# A helical minibinder on a DUF2188 protein

An arginine stood out on one strand of the target, a DUF2188 domain-containing protein from Hyphomicrobiales. It formed a salt bridge with a glutamate of the starting binder while lying close to one of that binder's own arginines.

Target sequence: MPITYHVVVAFGRDEEGNLVPMEPAEAPNAESARRRAQAAAAKHAGALAFSRTGDPNTGDFDEAKLTASYGDVDMSLLGE

Starting binder, 82 residues: MREEMRKMRKEFLKEAKKKGMSAKKARKELIKLFKDFVKKHPDDPNLEKYKEEQLREAELQFFLMELRERLKKKRKKKKKNQ

The binder's third helix supplied most contacts, running from the target's strands to its short C-terminal helix. All structures and effects here were predicted, and none was confirmed by experiment. Each step altered the current lead, and its changes were carried forward only if they improved on it.

## The strands and their margins

The first step, Arg56Leu, replaced a binder arginine resting against target Ile3. It was predicted to leave binding about as it was. Leucine kept the contact, suggesting that a nonpolar chain sufficed for it.

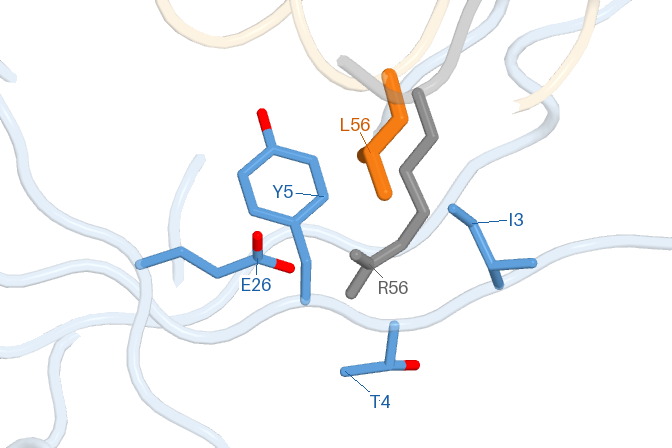
Arg56Leu, with the old side chain gray, the new one orange, and target Ile3, Tyr5 and Glu26 blue. Only one of the repeated predictions is pictured each time, with dashes for its possible hydrogen bonds; only those that persist from model to model count as bonds in the text.

Glu59Asn/Arg70Lys changed a glutamate engaging target Tyr5, Arg52 and Phe61, and an arginine hydrogen-bonded to the target backbone at Leu77 and Leu78. The computed effect was neutral. Their hydrogen bonds and salt bridge disappeared, but packing survived, and relief of repulsion between binder Arg27 and target Arg52 may have compensated.

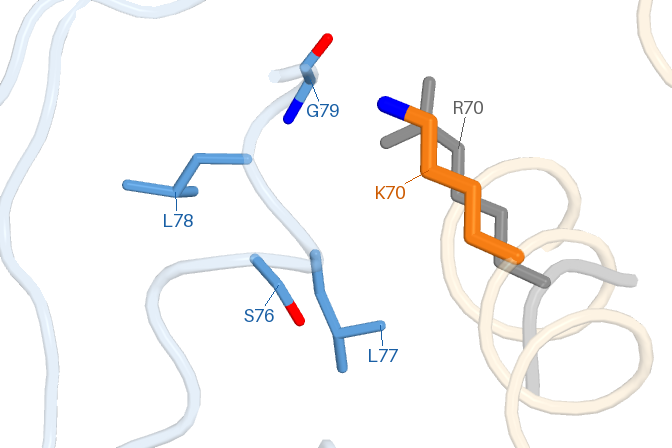
Arg70Lys beside target Ser76, Leu77 and Leu78.

Glu52Ile/Leu55Phe/Phe63Met/Lys74Asn altered residues facing target Pro56, Asn57, Phe50 and Asp74. Predicted affinity hardly moved. Methionine reached target Tyr5, Val7, Phe50 and Arg52, while the salt bridge to Asp74 vanished, so gains and losses perhaps cancelled.

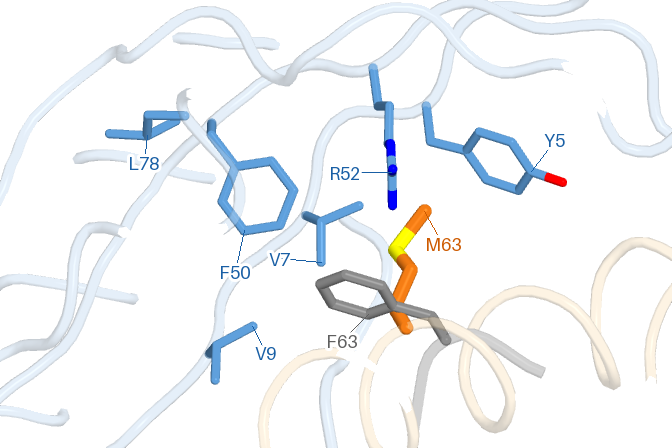
Phe63Met among target Tyr5, Val7, Phe50 and Arg52.

Leu60Val/Lys74Gln replaced the partners of target Val7 and Asp74. Modelled binding stayed much the same. Valine lay against target Pro24 and Glu26, and glutamine hydrogen-bonded to Asp74 and Ser76, plausibly standing in for the salt bridge.

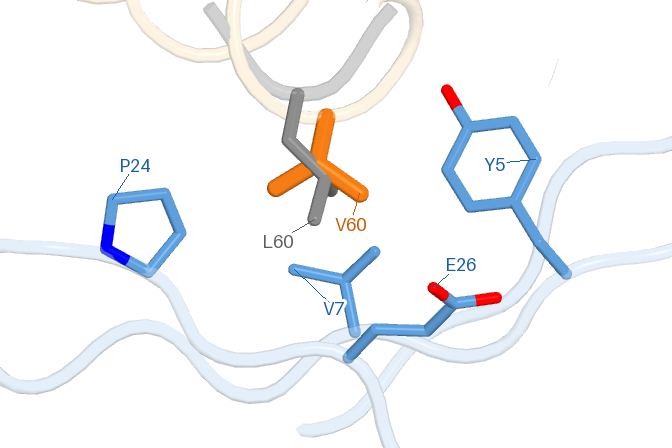
Leu60Val near target Val7, Pro24 and Glu26.

## The Pro24 loop and the target's tail

Leu64Tyr changed a leucine touching target Pro24. The predicted effect was an improvement, and this design became the current lead. Tyrosine spread across target Met22, Glu23 and Pro24, its broad ring probably covering the loop more fully.

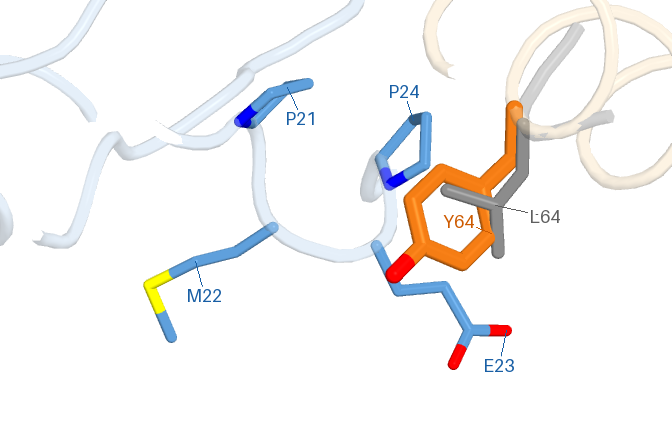
Leu64Tyr against target Met22, Glu23 and Pro24.

Lys39Ala/Phe63Met/Tyr64His/Glu66Arg changed a lysine outside the interface, a phenylalanine on target Pro24, Phe50 and Arg52, the new tyrosine, and a glutamate grazing target Arg52. The combination enhanced predicted affinity and was carried forward. Methionine met target Tyr5, Val7 and Arg52, histidine stayed on the loop, and arginine bonded to the target backbone at Gly79 and Glu80. A cation should suit that acidic terminus, though no change was isolated.

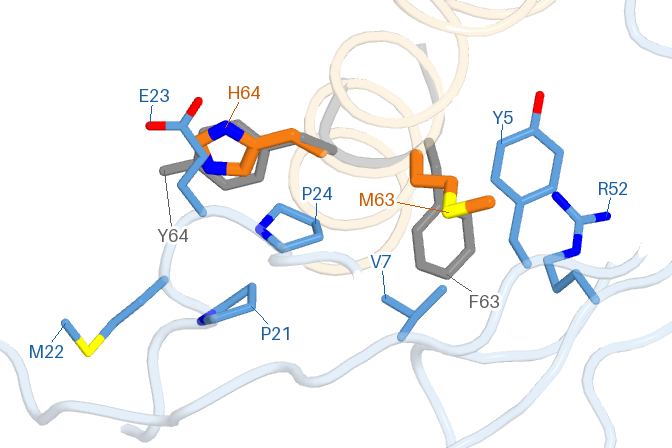
Phe63Met and Tyr64His with target Tyr5, Val7, Pro24 and Arg52.

His64Val/Arg66Glu/Leu67Met/Arg68Gln revisited those loop and tail contacts, along with a leucine on target Val9, Pro21 and Leu77 and an arginine skimming Val20 and Pro21. It weakened modelled binding. Glutamate paired with target Arg52 but abandoned the tail, and valine touched only Pro24. Either loss could have contributed.

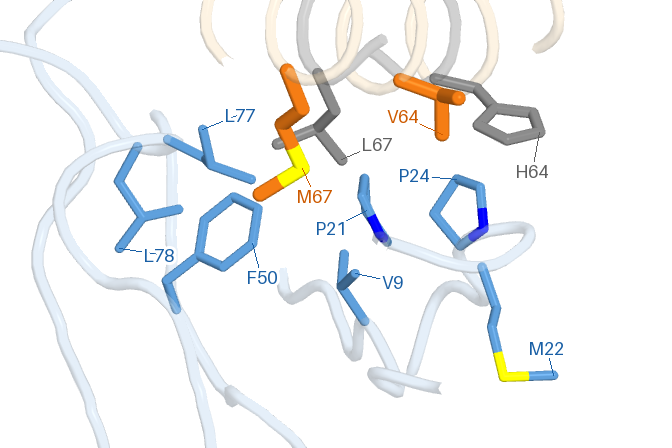
Leu67Met and His64Val near target Val9, Pro21, Pro24 and Leu77.

Leu55Ser/His64Tyr/Arg68Tyr/Arg70Phe altered residues facing, respectively, the target's Pro56 and Asn57, its Pro24 loop, its Val20 and Pro21, and its tail. The computed effect was a large reduction in binding. No reliable arrangement of the complex emerged, so contacts could not explain it, although phenylalanine cannot donate arginine's side-chain hydrogen bonds.

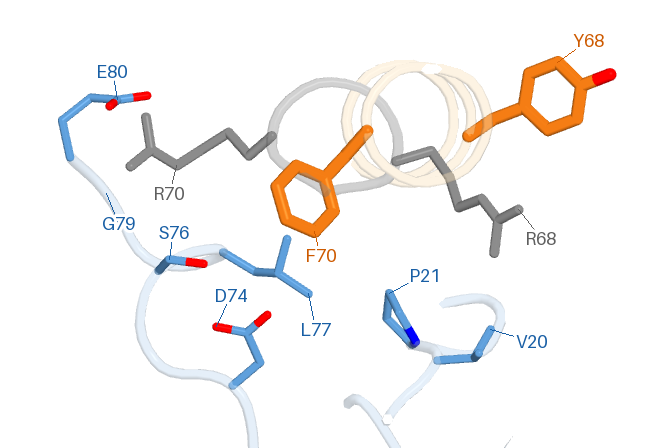
Arg70Phe and Arg68Tyr with target Val20, Pro21, Ser76 and Leu77.

Ile31Val/His64Asn/Leu71Val/Lys74Leu replaced partners of target Asn57 and Thr58, the Pro24 loop, Val20, and Asp74 and Ser76. Predicted affinity fell sharply. The new residues lost touch with target Thr58, Glu23 and Val20, and leucine made no polar bonds. Several modest losses may have accumulated.

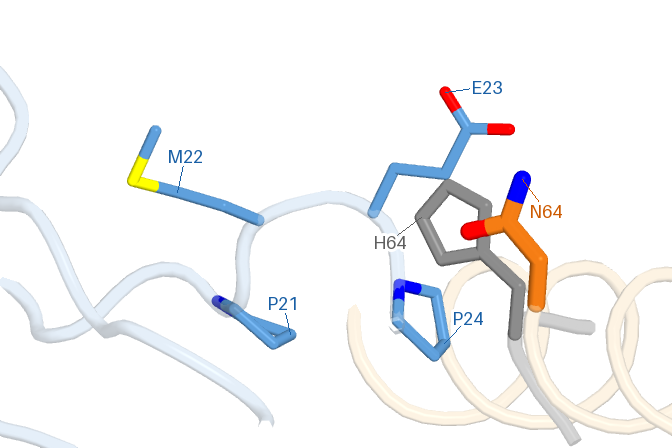
His64Asn beside target Glu23 and Pro24.

## Along the binder's third helix

Arg56Gly removed a side chain that by now lay on target Ile3 and Tyr5 and paired with Glu26. It weakened predicted binding. Glycine merely brushed target Tyr5. Since leucine had been tolerated earlier, lost packing or glycine's poor helix propensity seemed a likelier cause than lost charge.

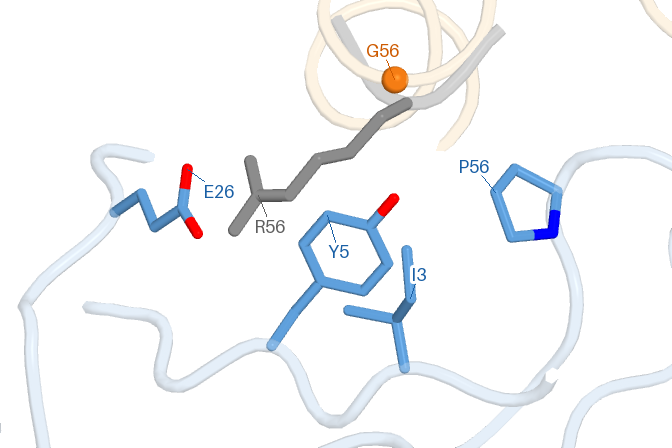
Arg56Gly near target Ile3, Tyr5 and Glu26.

Arg27Trp/Leu67Trp/Arg68Met/Lys74Arg changed residues facing target Gly59, the nonpolar patch around Pro21, and Asp74. The effect on modelled binding was a steep reduction. Binder Trp67 touched more of the target and Arg74 preserved the salt bridge, but contacts with target Asn57 were lost. Added bulk may have displaced the helix, though the contacts gave no clear explanation.

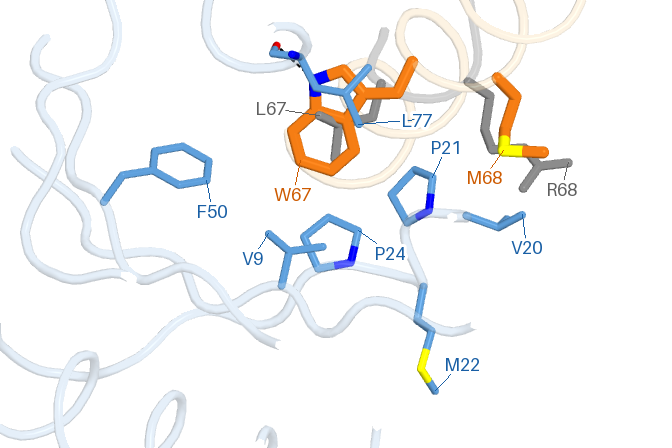
Leu67Trp and Arg68Met among target Val9, Val20, Pro21 and Leu77.

Arg70Thr shortened a residue hydrogen-bonded to the target backbone at Ser76, Gly79 and Glu80. The substitution reduced predicted affinity. Threonine retained only the contact with target Leu77. Lysine had been tolerated without such bonds, so length or positive charge probably mattered.

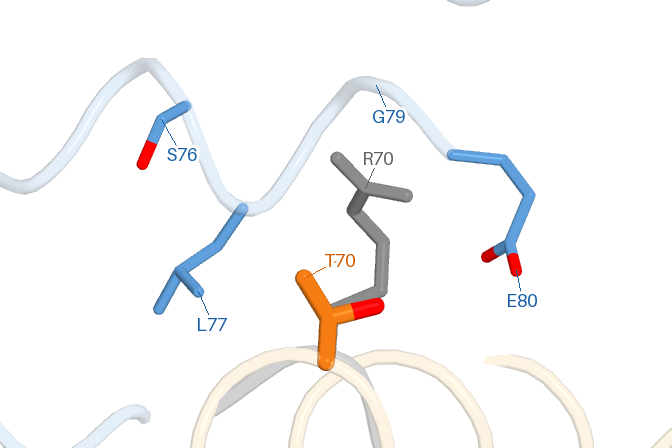
Arg70Thr beside target Ser76, Leu77, Gly79 and Glu80.

Glu52Phe/Leu71Gln replaced residues touching target Asn57 and Val20. The pair strengthened computed binding and joined the current lead. Phenylalanine settled on target Ile3 and Pro56, while glutamine bonded to the backbone of target Leu19 and lay against Pro21 and Leu77. Nonpolar burial, the hydrogen bond or both could have been responsible.

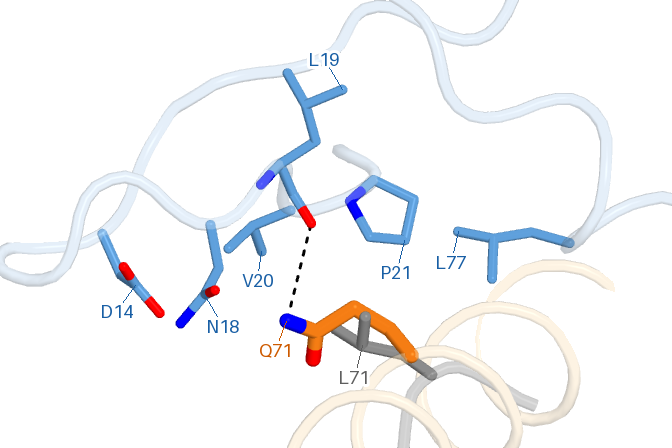
Leu71Gln with target Leu19, Pro21 and Leu77.

## Around target Arg52

Phe52Thr/Glu59Arg/Gln71Ala/Arg75Lys changed both newcomers, the glutamate paired with target Arg52, and an arginine on target Asn18. The predicted effect was a large reduction in binding. New salt bridges formed to target Glu26 and Asp14, but apparently did not offset losses that included the aromatic packing and the bond to target Leu19.

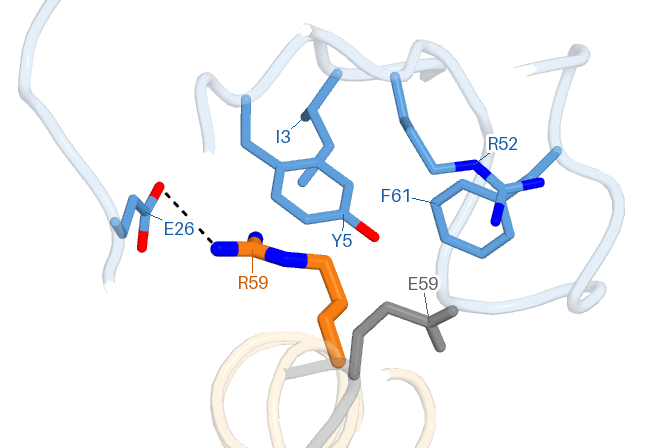
Glu59Arg among target Tyr5, Glu26 and Arg52.

Arg27Met/Arg68Ala replaced an arginine near target Arg52 and Gly59 and another now resting on Val20 and Pro21. The substitutions greatly reduced expected affinity. Methionine kept the contact with target Gly59 without the repulsion, whereas alanine lost hold of the target. That lost packing was a plausible but unproven cause.

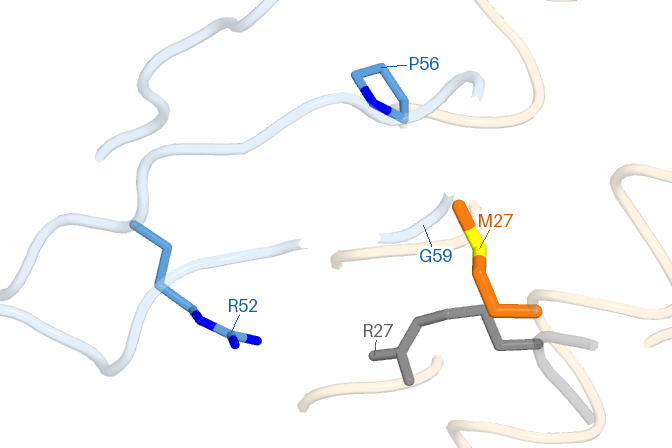
Arg27Met near target Arg52, Pro56 and Gly59.

Arg27Ser/Glu59Trp/Leu67Trp/Lys74His altered partners of target Gly59, Arg52, the Pro21 patch and Asp74. Modelled binding weakened severely. Both tryptophans found contacts, but the salt bridges to target Arg52 and Asp74 disappeared, and binder residue 67 no longer met target Val9. Poor fit and lost charge pairing may have combined.

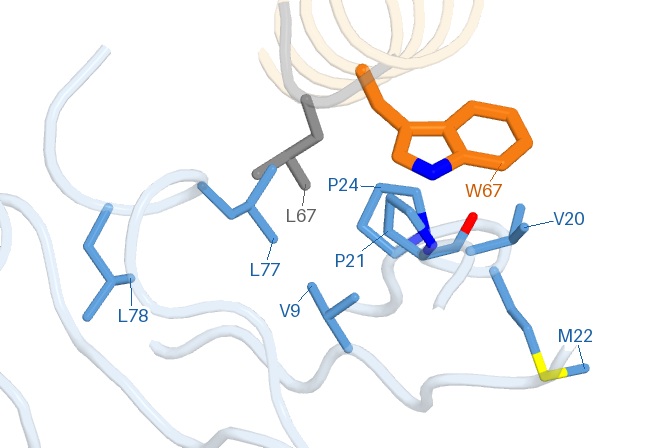
Leu67Trp beside target Val9, Pro21 and Leu77.

Glu59Phe changed only the glutamate that touched target Tyr5 and Phe61 and paired with Arg52. The computed effect was neutral, and the current lead stood. The ring contacted the same residues, suggesting that aromatic packing could replace the salt bridge.

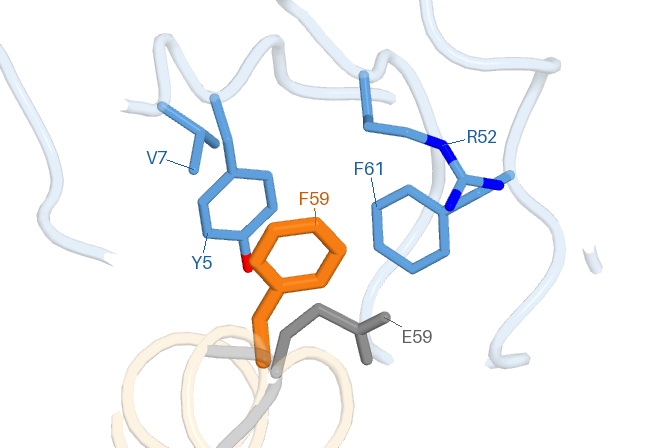
Glu59Phe among target Tyr5, Arg52 and Phe61.

## The whole interface

The best design carried Lys39Ala/Glu52Phe/Phe63Met/Leu64His/Glu66Arg/Leu71Gln. It was predicted to bind far better than the starting binder, with a confidently modelled interface.

Final sequence: MREEMRKMRKEFLKEAKKKGMSAKKARKELIKLFKDFVAKHPDDPNLEKYKFEQLREAELQFMHMRLRERQKKKRKKKKKNQ

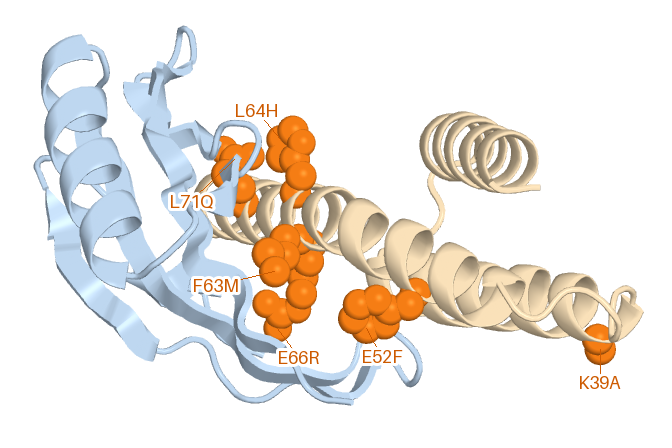
The final complex, with the target pale blue, the binder pale orange and the changed side chains as orange spheres.

The predictions favored a helix that covered the target's strands with nonpolar surface and offered polar groups to exposed backbone. On the binder, this meant a substantial side chain at 56, a ring at 64 over the target's Pro24 loop, and a long cation at 70 beside its tail. Binder Phe52, Met63, Arg66 and Gln71 fitted the same pattern, although each was supported only in combination. Position 59 accepted glutamate, asparagine or phenylalanine, and position 74 tolerated amides in place of lysine.

The clearest things to avoid were glycine at 56 and threonine at 70. Every design that replaced binder Arg27, Leu67 or Arg68 also had weaker predicted binding. Those changes never came alone, so keeping these residues was the cautious choice, even with Arg27 lying near a like charge.